Researcher: The target is a DUF2867 domain-containing protein from Pseudonocardiaceae.

Target sequence: MTVDDFAAHADFRAVEHLLVDAPPEAAYPALRHLDLLTIRSRVAGMAMWLRGMPARLRRHRLPRQRTRLTFDDLVAGGDWALLGEQPGREAVFGAVGRFWTPIVRPEPVSAEEFAEYGRPRRGKIVMSVSVRPYGRGGSLMTYDVRTTLTDPLTRRVFGVYWRTAAPFVRTIMRATLRAAAERATAV

Starting minibinder: HLSRKERVALYFAFFHALGFQLAFIFRALVRKIMRPRGASDDEEDEIAEEAFEEVFEAYGPEFFN

Here is the predicted structure of the unmutated complex.
Amino acid sequence: MTVDDFAAHADFRAVEHLLVDAPPEAAYPALRHLDLLTIRSRVAGMAMWLRGMPARLRRHRLPRQRTRLTFDDLVAGGDWALLGEQPGREAVFGAVGRFWTPIVRPEPVSAEEFAEYGRPRRGKIVMSVSVRPYGRGGSLMTYDVRTTLTDPLTRRVFGVYWRTAAPFVRTIMRATLRAAAERATAV
Amino acid sequence: HLSRKERVALYFAFFHALGFQLAFIFRALVRKIMRPRGASDDEEDEIAEEAFEEVFEAYGPEFFN
């Protein structure tokens, strides 16, 4: 299963690559099971601040020691579905809903529902993380995000959003790969 | 002193600066924290929406000034 099996003809795409001096056996688990809260960037710094800040969460006495948030937690949270995985190679995730609005409105779907999803005024996101051997003992890590809109007007509306949002999306994607690379090479 | 329409407009502008990935990450974090405690999906969504308002009020002026 590759990302092309689920979104070969996306309306919008962001893809980032990073070479890491670690074999695929180290690089893939580092990327696949990365703690997303360890991503470092100006934009991600705000996300790390958010995990400890909402006063309402503190008033509910929520444990602050939940220090990991992985791709599997995105699936367990219900907004994303695992569409397919080739262990050691590629994991592909999907989400549907409205993401260009000030408050995102995901619609929980199974992998089967994702494939046939076609409700109007929605977007379908496919997100892939993958690793390939590269050079002598190294790896090429890839983060691929593809968005398809379910109707032409919505595609135009999303396109306006995407022109301003894409640089930040790509920044987070690059920071994700850097965090994974650091993990893959840690001794 | 901001009206509701002005707040919504600032939310939209703020969201453009952050992209959708952080919203998904934050939602998943809230759900990971709240679900073992029996919180309903409505409670989780409400907390996430209020957290976006808090982030906007805390950081919105910095982004747009």
């Amino acid at each position: 299963m590759t990302v092309d099996d689920f979104a070969a003809h996306a309306d919008f795409r962001a893809v980032e690559h990073l070479l890491v001096d670690a074999p695929p056996e180290a690089a893939y688990p580092a990327l696949r099971h990365l703690d997303l809260l360890t991503i470092r960037s100006r934009v991600a710094g705000m996300a790390m601040w958010l995990r400890g800040m909402p006063a309402r969460l503190r008033r509910h006495r929520l444990p602050r020691q939940r220090t990991r948030l992985t791709f599997d937690d995105l699936v367990a949270g219900g907004d994303w579905a695992l569409l397919g995985e080739q262990p050691g190679r590629e994991a592909v995730f999907g989400a549907v809903g409205r993401f260009w609005t000030p408050i995102v409105r995901p619609e929980p779907v199974s992998a089967e529902e994702f494939a046939e999803y076609g409700r109007p005024r929605r977007g379908k996101i496919v997100m892939s993380v993958s690793v390939r051997p590269y050079g002598r003992g190294g790896s090429l890590m890839t983060y691929d995000v593809r968005t398809t809109l379910t109707d032409p007007l919505t595609r135009r509306v999303f396109g306006v959003y995407w022109r301003t949002a894409a640089p930040f999306v790509r920044t987070i994607m690059r920071a994700t790969l850097r965090a994974a690379a650091e993990r893959a090479t840690a001794v | 002193h901001l009206s509701r329409k002005e707040r919504v407009a600032l939310y939209f502008a703020f969201f453009h600066a952050l992209g959708f990935q952080l919203a998904f990450i934050f939602r998943a974090l809230v759900r990971k924290i709240m679900r073992p405690r029996g919180a309903s999906d409505d409670e989780e969504d409400e907390i996430a929406e209020e957290a976006f308002e808090e982030v906007f009020e805390a950081y919105g002026p910095e982004f747009f000034n």

Modeller: Every structure and every verdict on binding here comes from prediction, not measurement.

Researcher: The first mutant carries Phe12→Glu and Arg31→Lys. Binder Phe12 rests on target Pro102, while Arg31 pairs with target Asp79 and hydrogen-bonds to the Gly77 backbone. How does it fare?

Modeller: It scores far above the start and becomes the running best. Lys31 keeps arginine's contacts, and Glu12 only grazes the target's Pro102 loop. The binder shifts, and its His16 gains hydrogen bonds to that loop's backbone. This reseating may explain the gain, though neither replacement can be credited alone.

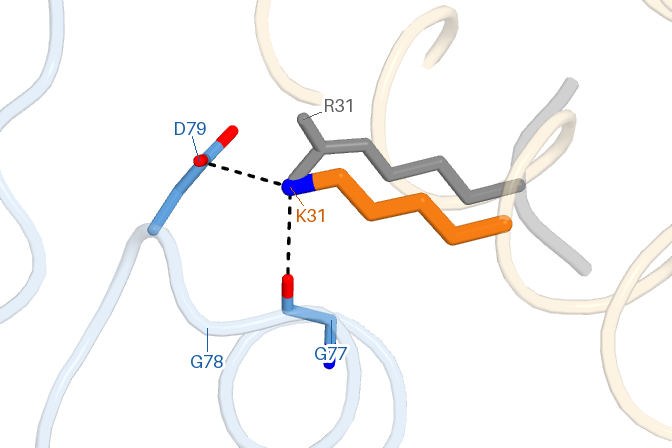
Arg31→Lys beside target Gly77 and Asp79, with the old side chain gray, the new one orange and target residues blue. Each close-up shows one of several predicted models, with close polar atoms joined by dashes; the text counts only contacts that most of the models share.

Researcher: What about Phe20→Pro with Glu62→Leu? Binder Phe20 sits among target Phe99, Ile125, Val145, Tyr161 and Trp162, and Glu62 lies against target Arg40.

Modeller: That scores far below the running best. The binder docks differently, with Pro20 against target Phe99, Trp100 and Tyr161, and its Leu62 without a steady partner. The pair seems to unsettle this design's placement.

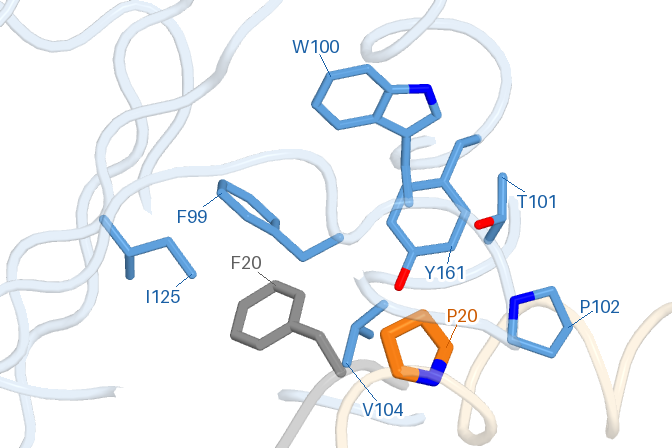
Phe20→Pro with target Phe99, Trp100, Ile125 and Tyr161.

Researcher: And Lys32→Trp with Glu62→Trp? Lys32, on binder helix 2, touches target Thr67, hydrogen-bonds to the Arg68 backbone and forms a salt bridge with Asp73. Glu62 meets target Arg40.

Modeller: The mutant scores far below, and no reliable placement emerges. Tryptophan cannot reproduce lysine's charge pairing, which is a plausible cause, but the replacement at 62 may contribute.

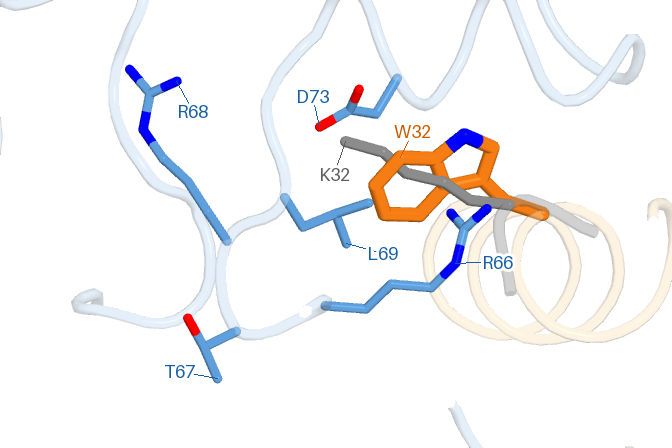
Lys32→Trp near target Thr67, Arg68 and Asp73.

Researcher: Suppose Glu12→Lys accompanies Phe20→Pro. Glu12 skims the target's Pro102 loop, and Phe20 occupies the largely aromatic patch around target Tyr161.

Modeller: This scores below the running best. Lys12 finds no lasting contact, and Pro20 keeps only target Phe99. The binder shifts, pulling its Ala9 off target Ile103 and its Leu29 off target Leu37. Those losses may outweigh the contacts gained elsewhere.

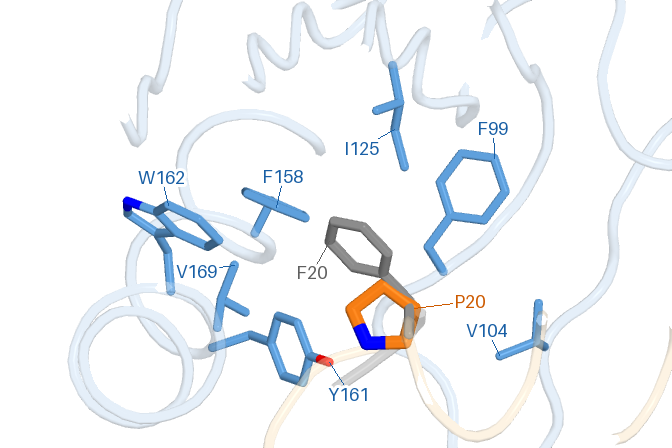
Phe20→Pro among target Phe99, Ile125, Tyr161 and Trp162.

Researcher: In binder helix 1, Ala13 touches target Pro102 and Phe14 touches target Met48. What do Ala13→Leu and Phe14→Leu do?

Modeller: Together they score below the running best. Leu13 still meets Pro102, but Leu14 has no steady contact, and binder Ile25 leaves target Leu69. Lost hydrophobic packing is the likely cost.

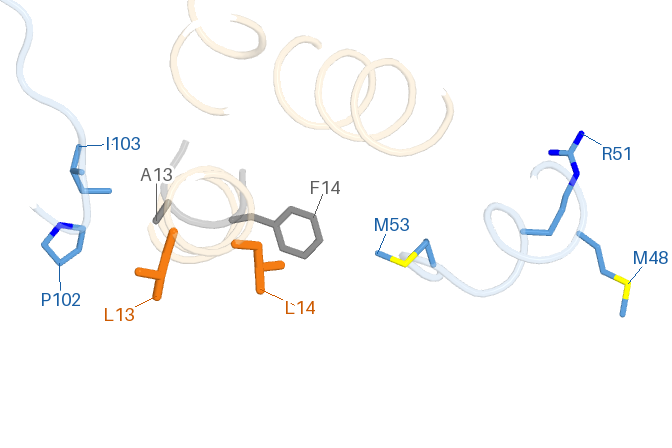
Ala13→Leu and Phe14→Leu with target Met48, Pro102 and Ile103.

Researcher: Take Phe20→Pro with Pro36→Glu. Phe20 is in its aromatic patch, and binder Pro36 has no regular target contact.

Modeller: This one scores above the running best, so both replacements are carried forward. Pro20 lies against target Tyr161, binder His16 gains a hydrogen bond to that tyrosine, and Glu36 brushes target Thr67. Proline generally suits the start of a helix better than its later turns, so helix 2 may benefit. Given the other Pro20 mutants, its effect appears to depend on what accompanies it.

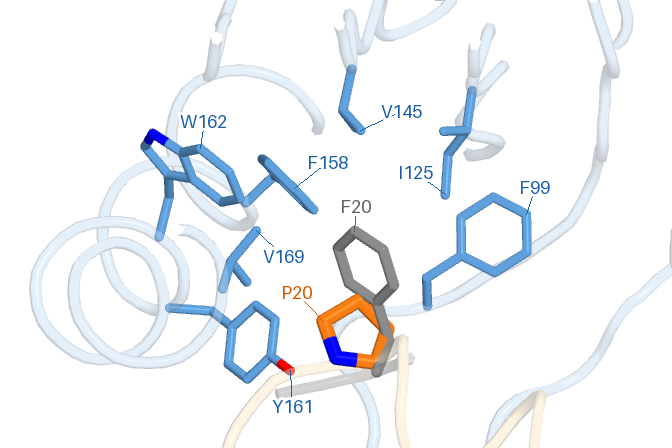
Phe20→Pro beside target Phe99, Val145, Tyr161 and Trp162.

Researcher: How about Glu12→Ile and Glu57→Trp? Binder Glu12 now hydrogen-bonds to the backbone of target Val104, and Glu57 pairs with target Arg61.

Modeller: They score about level with the running best, which stays. Ile12 meets target Ile103, and Trp57 spreads over target Met46, Leu50, Met53 and Leu62. The added packing may just offset the lost polar contacts.

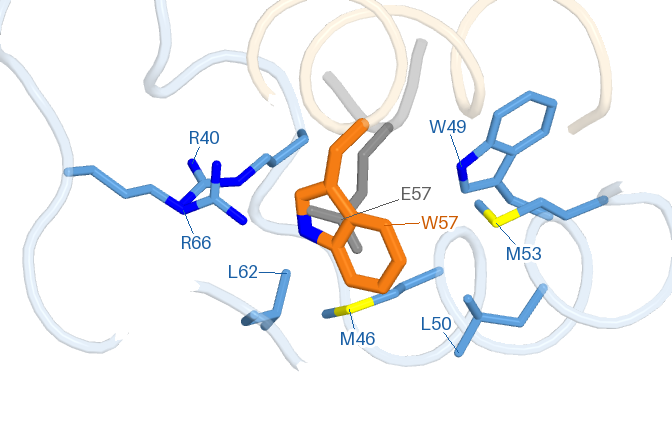
Glu57→Trp with target Met46, Leu50, Met53 and Leu62.

Researcher: On binder helix 3, Glu49 forms a salt bridge with target Arg56, and Ala58 touches target Leu37. What follows from Glu49→Trp and Ala58→Trp?

Modeller: The pair scores below the running best. Trp58 contacts target Leu37 and Thr38, but Trp49 hardly reaches Arg56. Binder Glu53 and Pro61 also lose target His60 and Trp49, respectively. The bulky rings may disturb how helix 3 lies, besides costing a salt bridge.

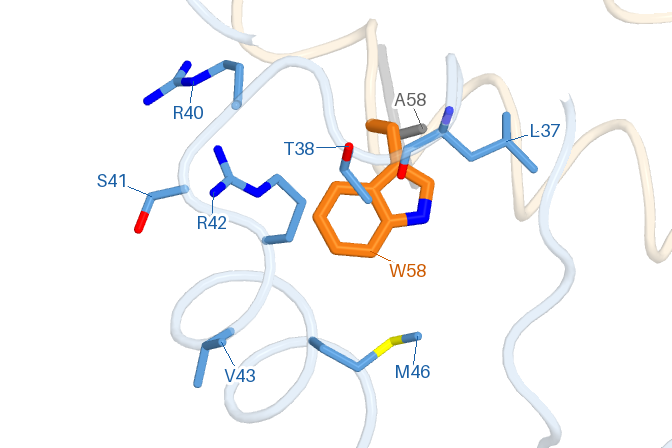
Ala58→Trp beside target Leu37 and Thr38.

Researcher: And Ala13→Gly with Leu22→Tyr? Ala13 rests on target Pro102, and Leu22 on target Ile172.

Modeller: That mutant scores far below. Tyr22 reaches target Val169 as well as Ile172, but Gly13 nearly loses Pro102, binder Gln21 leaves Ile172, and binder His16 loses a hydrogen bond to target Tyr161. Glycine could loosen helix 1, or tyrosine could crowd its neighbours.

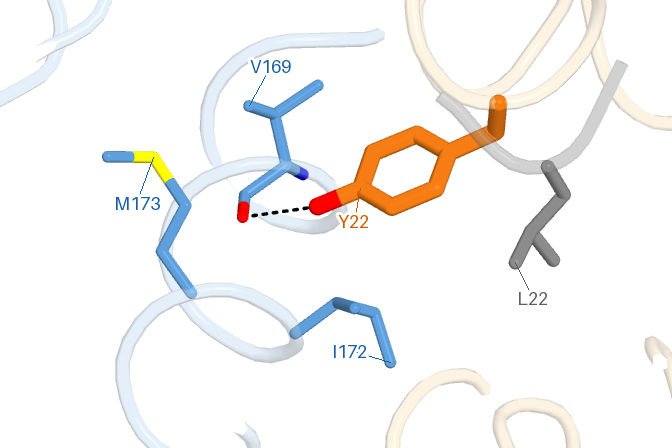
Leu22→Tyr against target Val169, Ile172 and Met173.

Researcher: Consider Lys32→Tyr with Glu62→Asp. Lys32 still holds target Thr67, Arg68 and Asp73, while Glu62 now touches target Ala175 and pairs with Arg178.

Modeller: It scores far below the running best, with no trustworthy docking to inspect. Both aromatic replacements of Lys32 fare alike, suggesting that its charge matters, although each comes with a change at binder position 62.

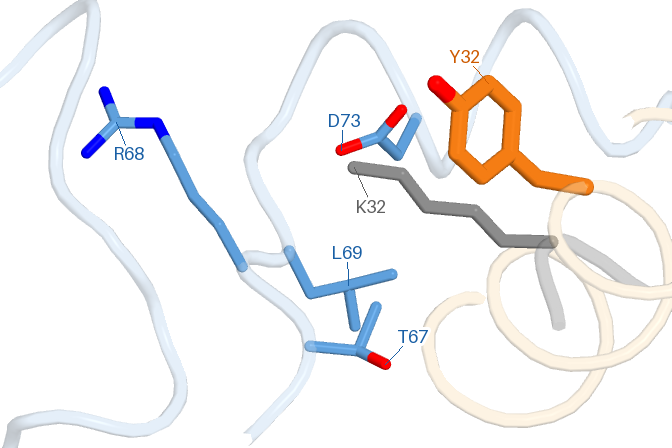
Lys32→Tyr overlaid on the earlier design's pose, near target Thr67, Arg68 and Asp73.

Researcher: What of His16→Gly with Glu62→Leu? Binder His16 lies along target residues 99 to 102 and Tyr161, with hydrogen bonds to both sites. Glu62 has its bridge to target Arg178.

Modeller: The mutant scores above the running best and takes its place. Gly16 merely grazes target Pro102, while binder Leu62 settles on target Thr171 and Ala175. Leucine plausibly suits that helical surface, which it does not reach in the earlier Glu62→Leu mutant. The contacts do not explain why losing histidine is tolerated.

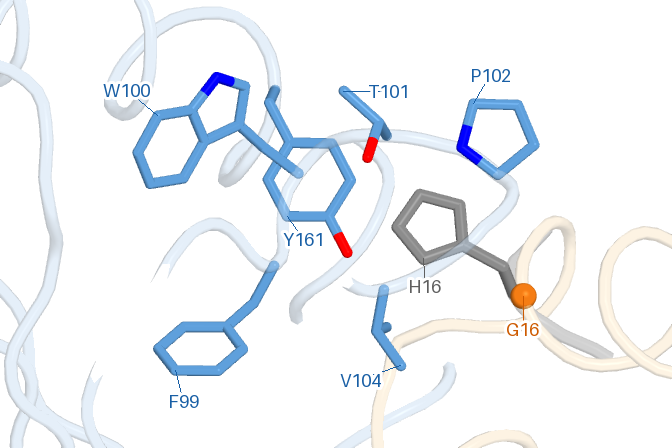
His16→Gly with target Phe99, Trp100, Thr101, Pro102 and Tyr161.

Researcher: Binder Phe24 contacts target Asp79, Trp80, Phe99 and Pro106, and binder Leu62 rests on target Thr171 and Ala175. How do Phe24→Leu and Leu62→Asn compare?

Modeller: They score about the same and are not kept. Leu24 retains those partners, so an aromatic ring seems dispensable there. Asn62 hydrogen-bonds to target Arg178, perhaps making up for lost packing.

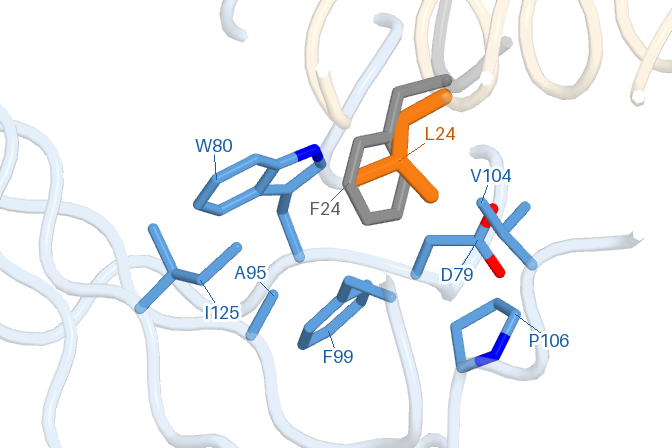
Phe24→Leu among target Asp79, Trp80, Phe99 and Pro106.

Researcher: And Glu50→Tyr with Glu54→Arg? Binder Glu50 just brushes target Arg64, whereas Glu54 forms a salt bridge with it.

Modeller: That scores roughly even, leaving the running best unchanged. Tyr50 leans on target Leu62, and Arg54 hydrogen-bonds to the backbone of target Thr67 but sits near the like-charged Arg66. Gains and penalties may cancel.

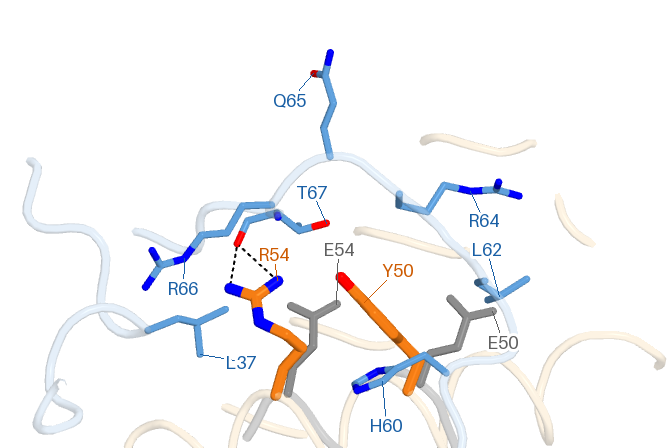
Glu54→Arg and Glu50→Tyr with target Leu62, Arg64, Arg66 and Thr67.

Researcher: What happens with Gly16→Met and Leu62→His? Gly16 scarcely meets target Pro102, and binder Leu62 covers target Thr171 and Ala175.

Modeller: The result scores far below the running best. Met16 contacts the target's Pro102 loop and Tyr161, but His62 has no stable partner. The binder shifts, and its Phe56 and Pro61 leave target Trp49. Weakened packing along helix 3 probably outweighs what methionine adds.

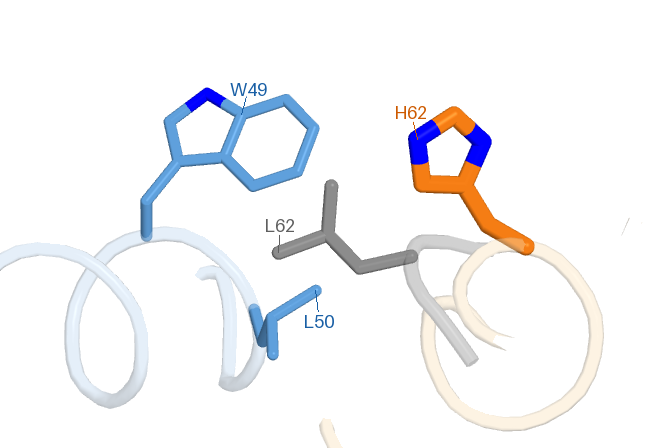
Leu62→His near target Trp49 and Leu50, with the old binder overlaid on the new pose.

Researcher: How about Ala13→Met and Glu57→Gln? Ala13 sits on target Pro102, and Glu57 now only skims target Arg40, Met46, Leu50, Met53 and Arg61.

Modeller: They score on a par with the running best, and neither is kept. Met13 adds target Ile103 to its Pro102 contact, and Gln57 grazes Arg40. The interface apparently changes too little to matter.

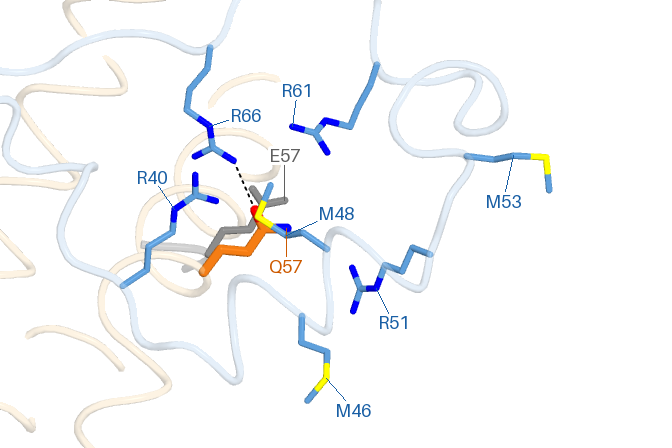
Glu57→Gln with target Arg40, Met46, Met53 and Arg61.

Researcher: Which design is best overall?

Modeller: The one carrying Phe12→Glu, His16→Gly, Phe20→Pro, Arg31→Lys, Pro36→Glu and Glu62→Leu. It scores far above the start, and its interface is predicted with confidence.

Its sequence is: HLSRKERVALYEAFFGALGPQLAFIFRALVKKIMRERGASDDEEDEIAEEAFEEVFEAYGPLFFN

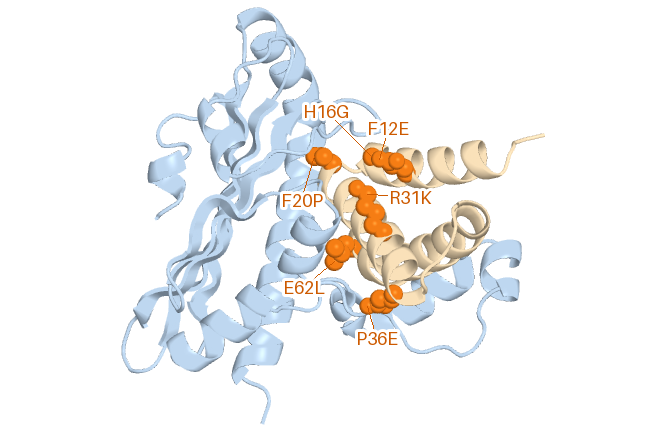
The final complex, with the target pale blue, the binder pale orange and side chains that differ from the start as orange spheres.

Researcher: What does this target want from a binder?

Modeller: The predictions favor positive side chains on helix 2: Arg27 and Lys31 facing target Asp79, and Lys32 facing target Asp73. Beside them, phenylalanine or leucine at 24 meets target Trp80 and Phe99, while Leu22, Ile25 and Leu29 add hydrophobic packing. Helix 3 offers Glu49 and Glu54 to target Arg56 and Arg64, though the latter pairing appears replaceable. It also sets Phe56 and Pro61 against target Trp49, with leucine or asparagine serving at 62. Several of these positions are never varied, so their roles rest on modelled contacts alone.

Since replacements come in pairs, the warnings are tentative. The predictions disfavor aromatics at 32, Gly13 with Tyr22, leucines at both 13 and 14, tryptophans at both 49 and 58, and Met16 with His62. Pro20 depends on its context, and a larger side chain with more contacts does not by itself mean better predicted binding.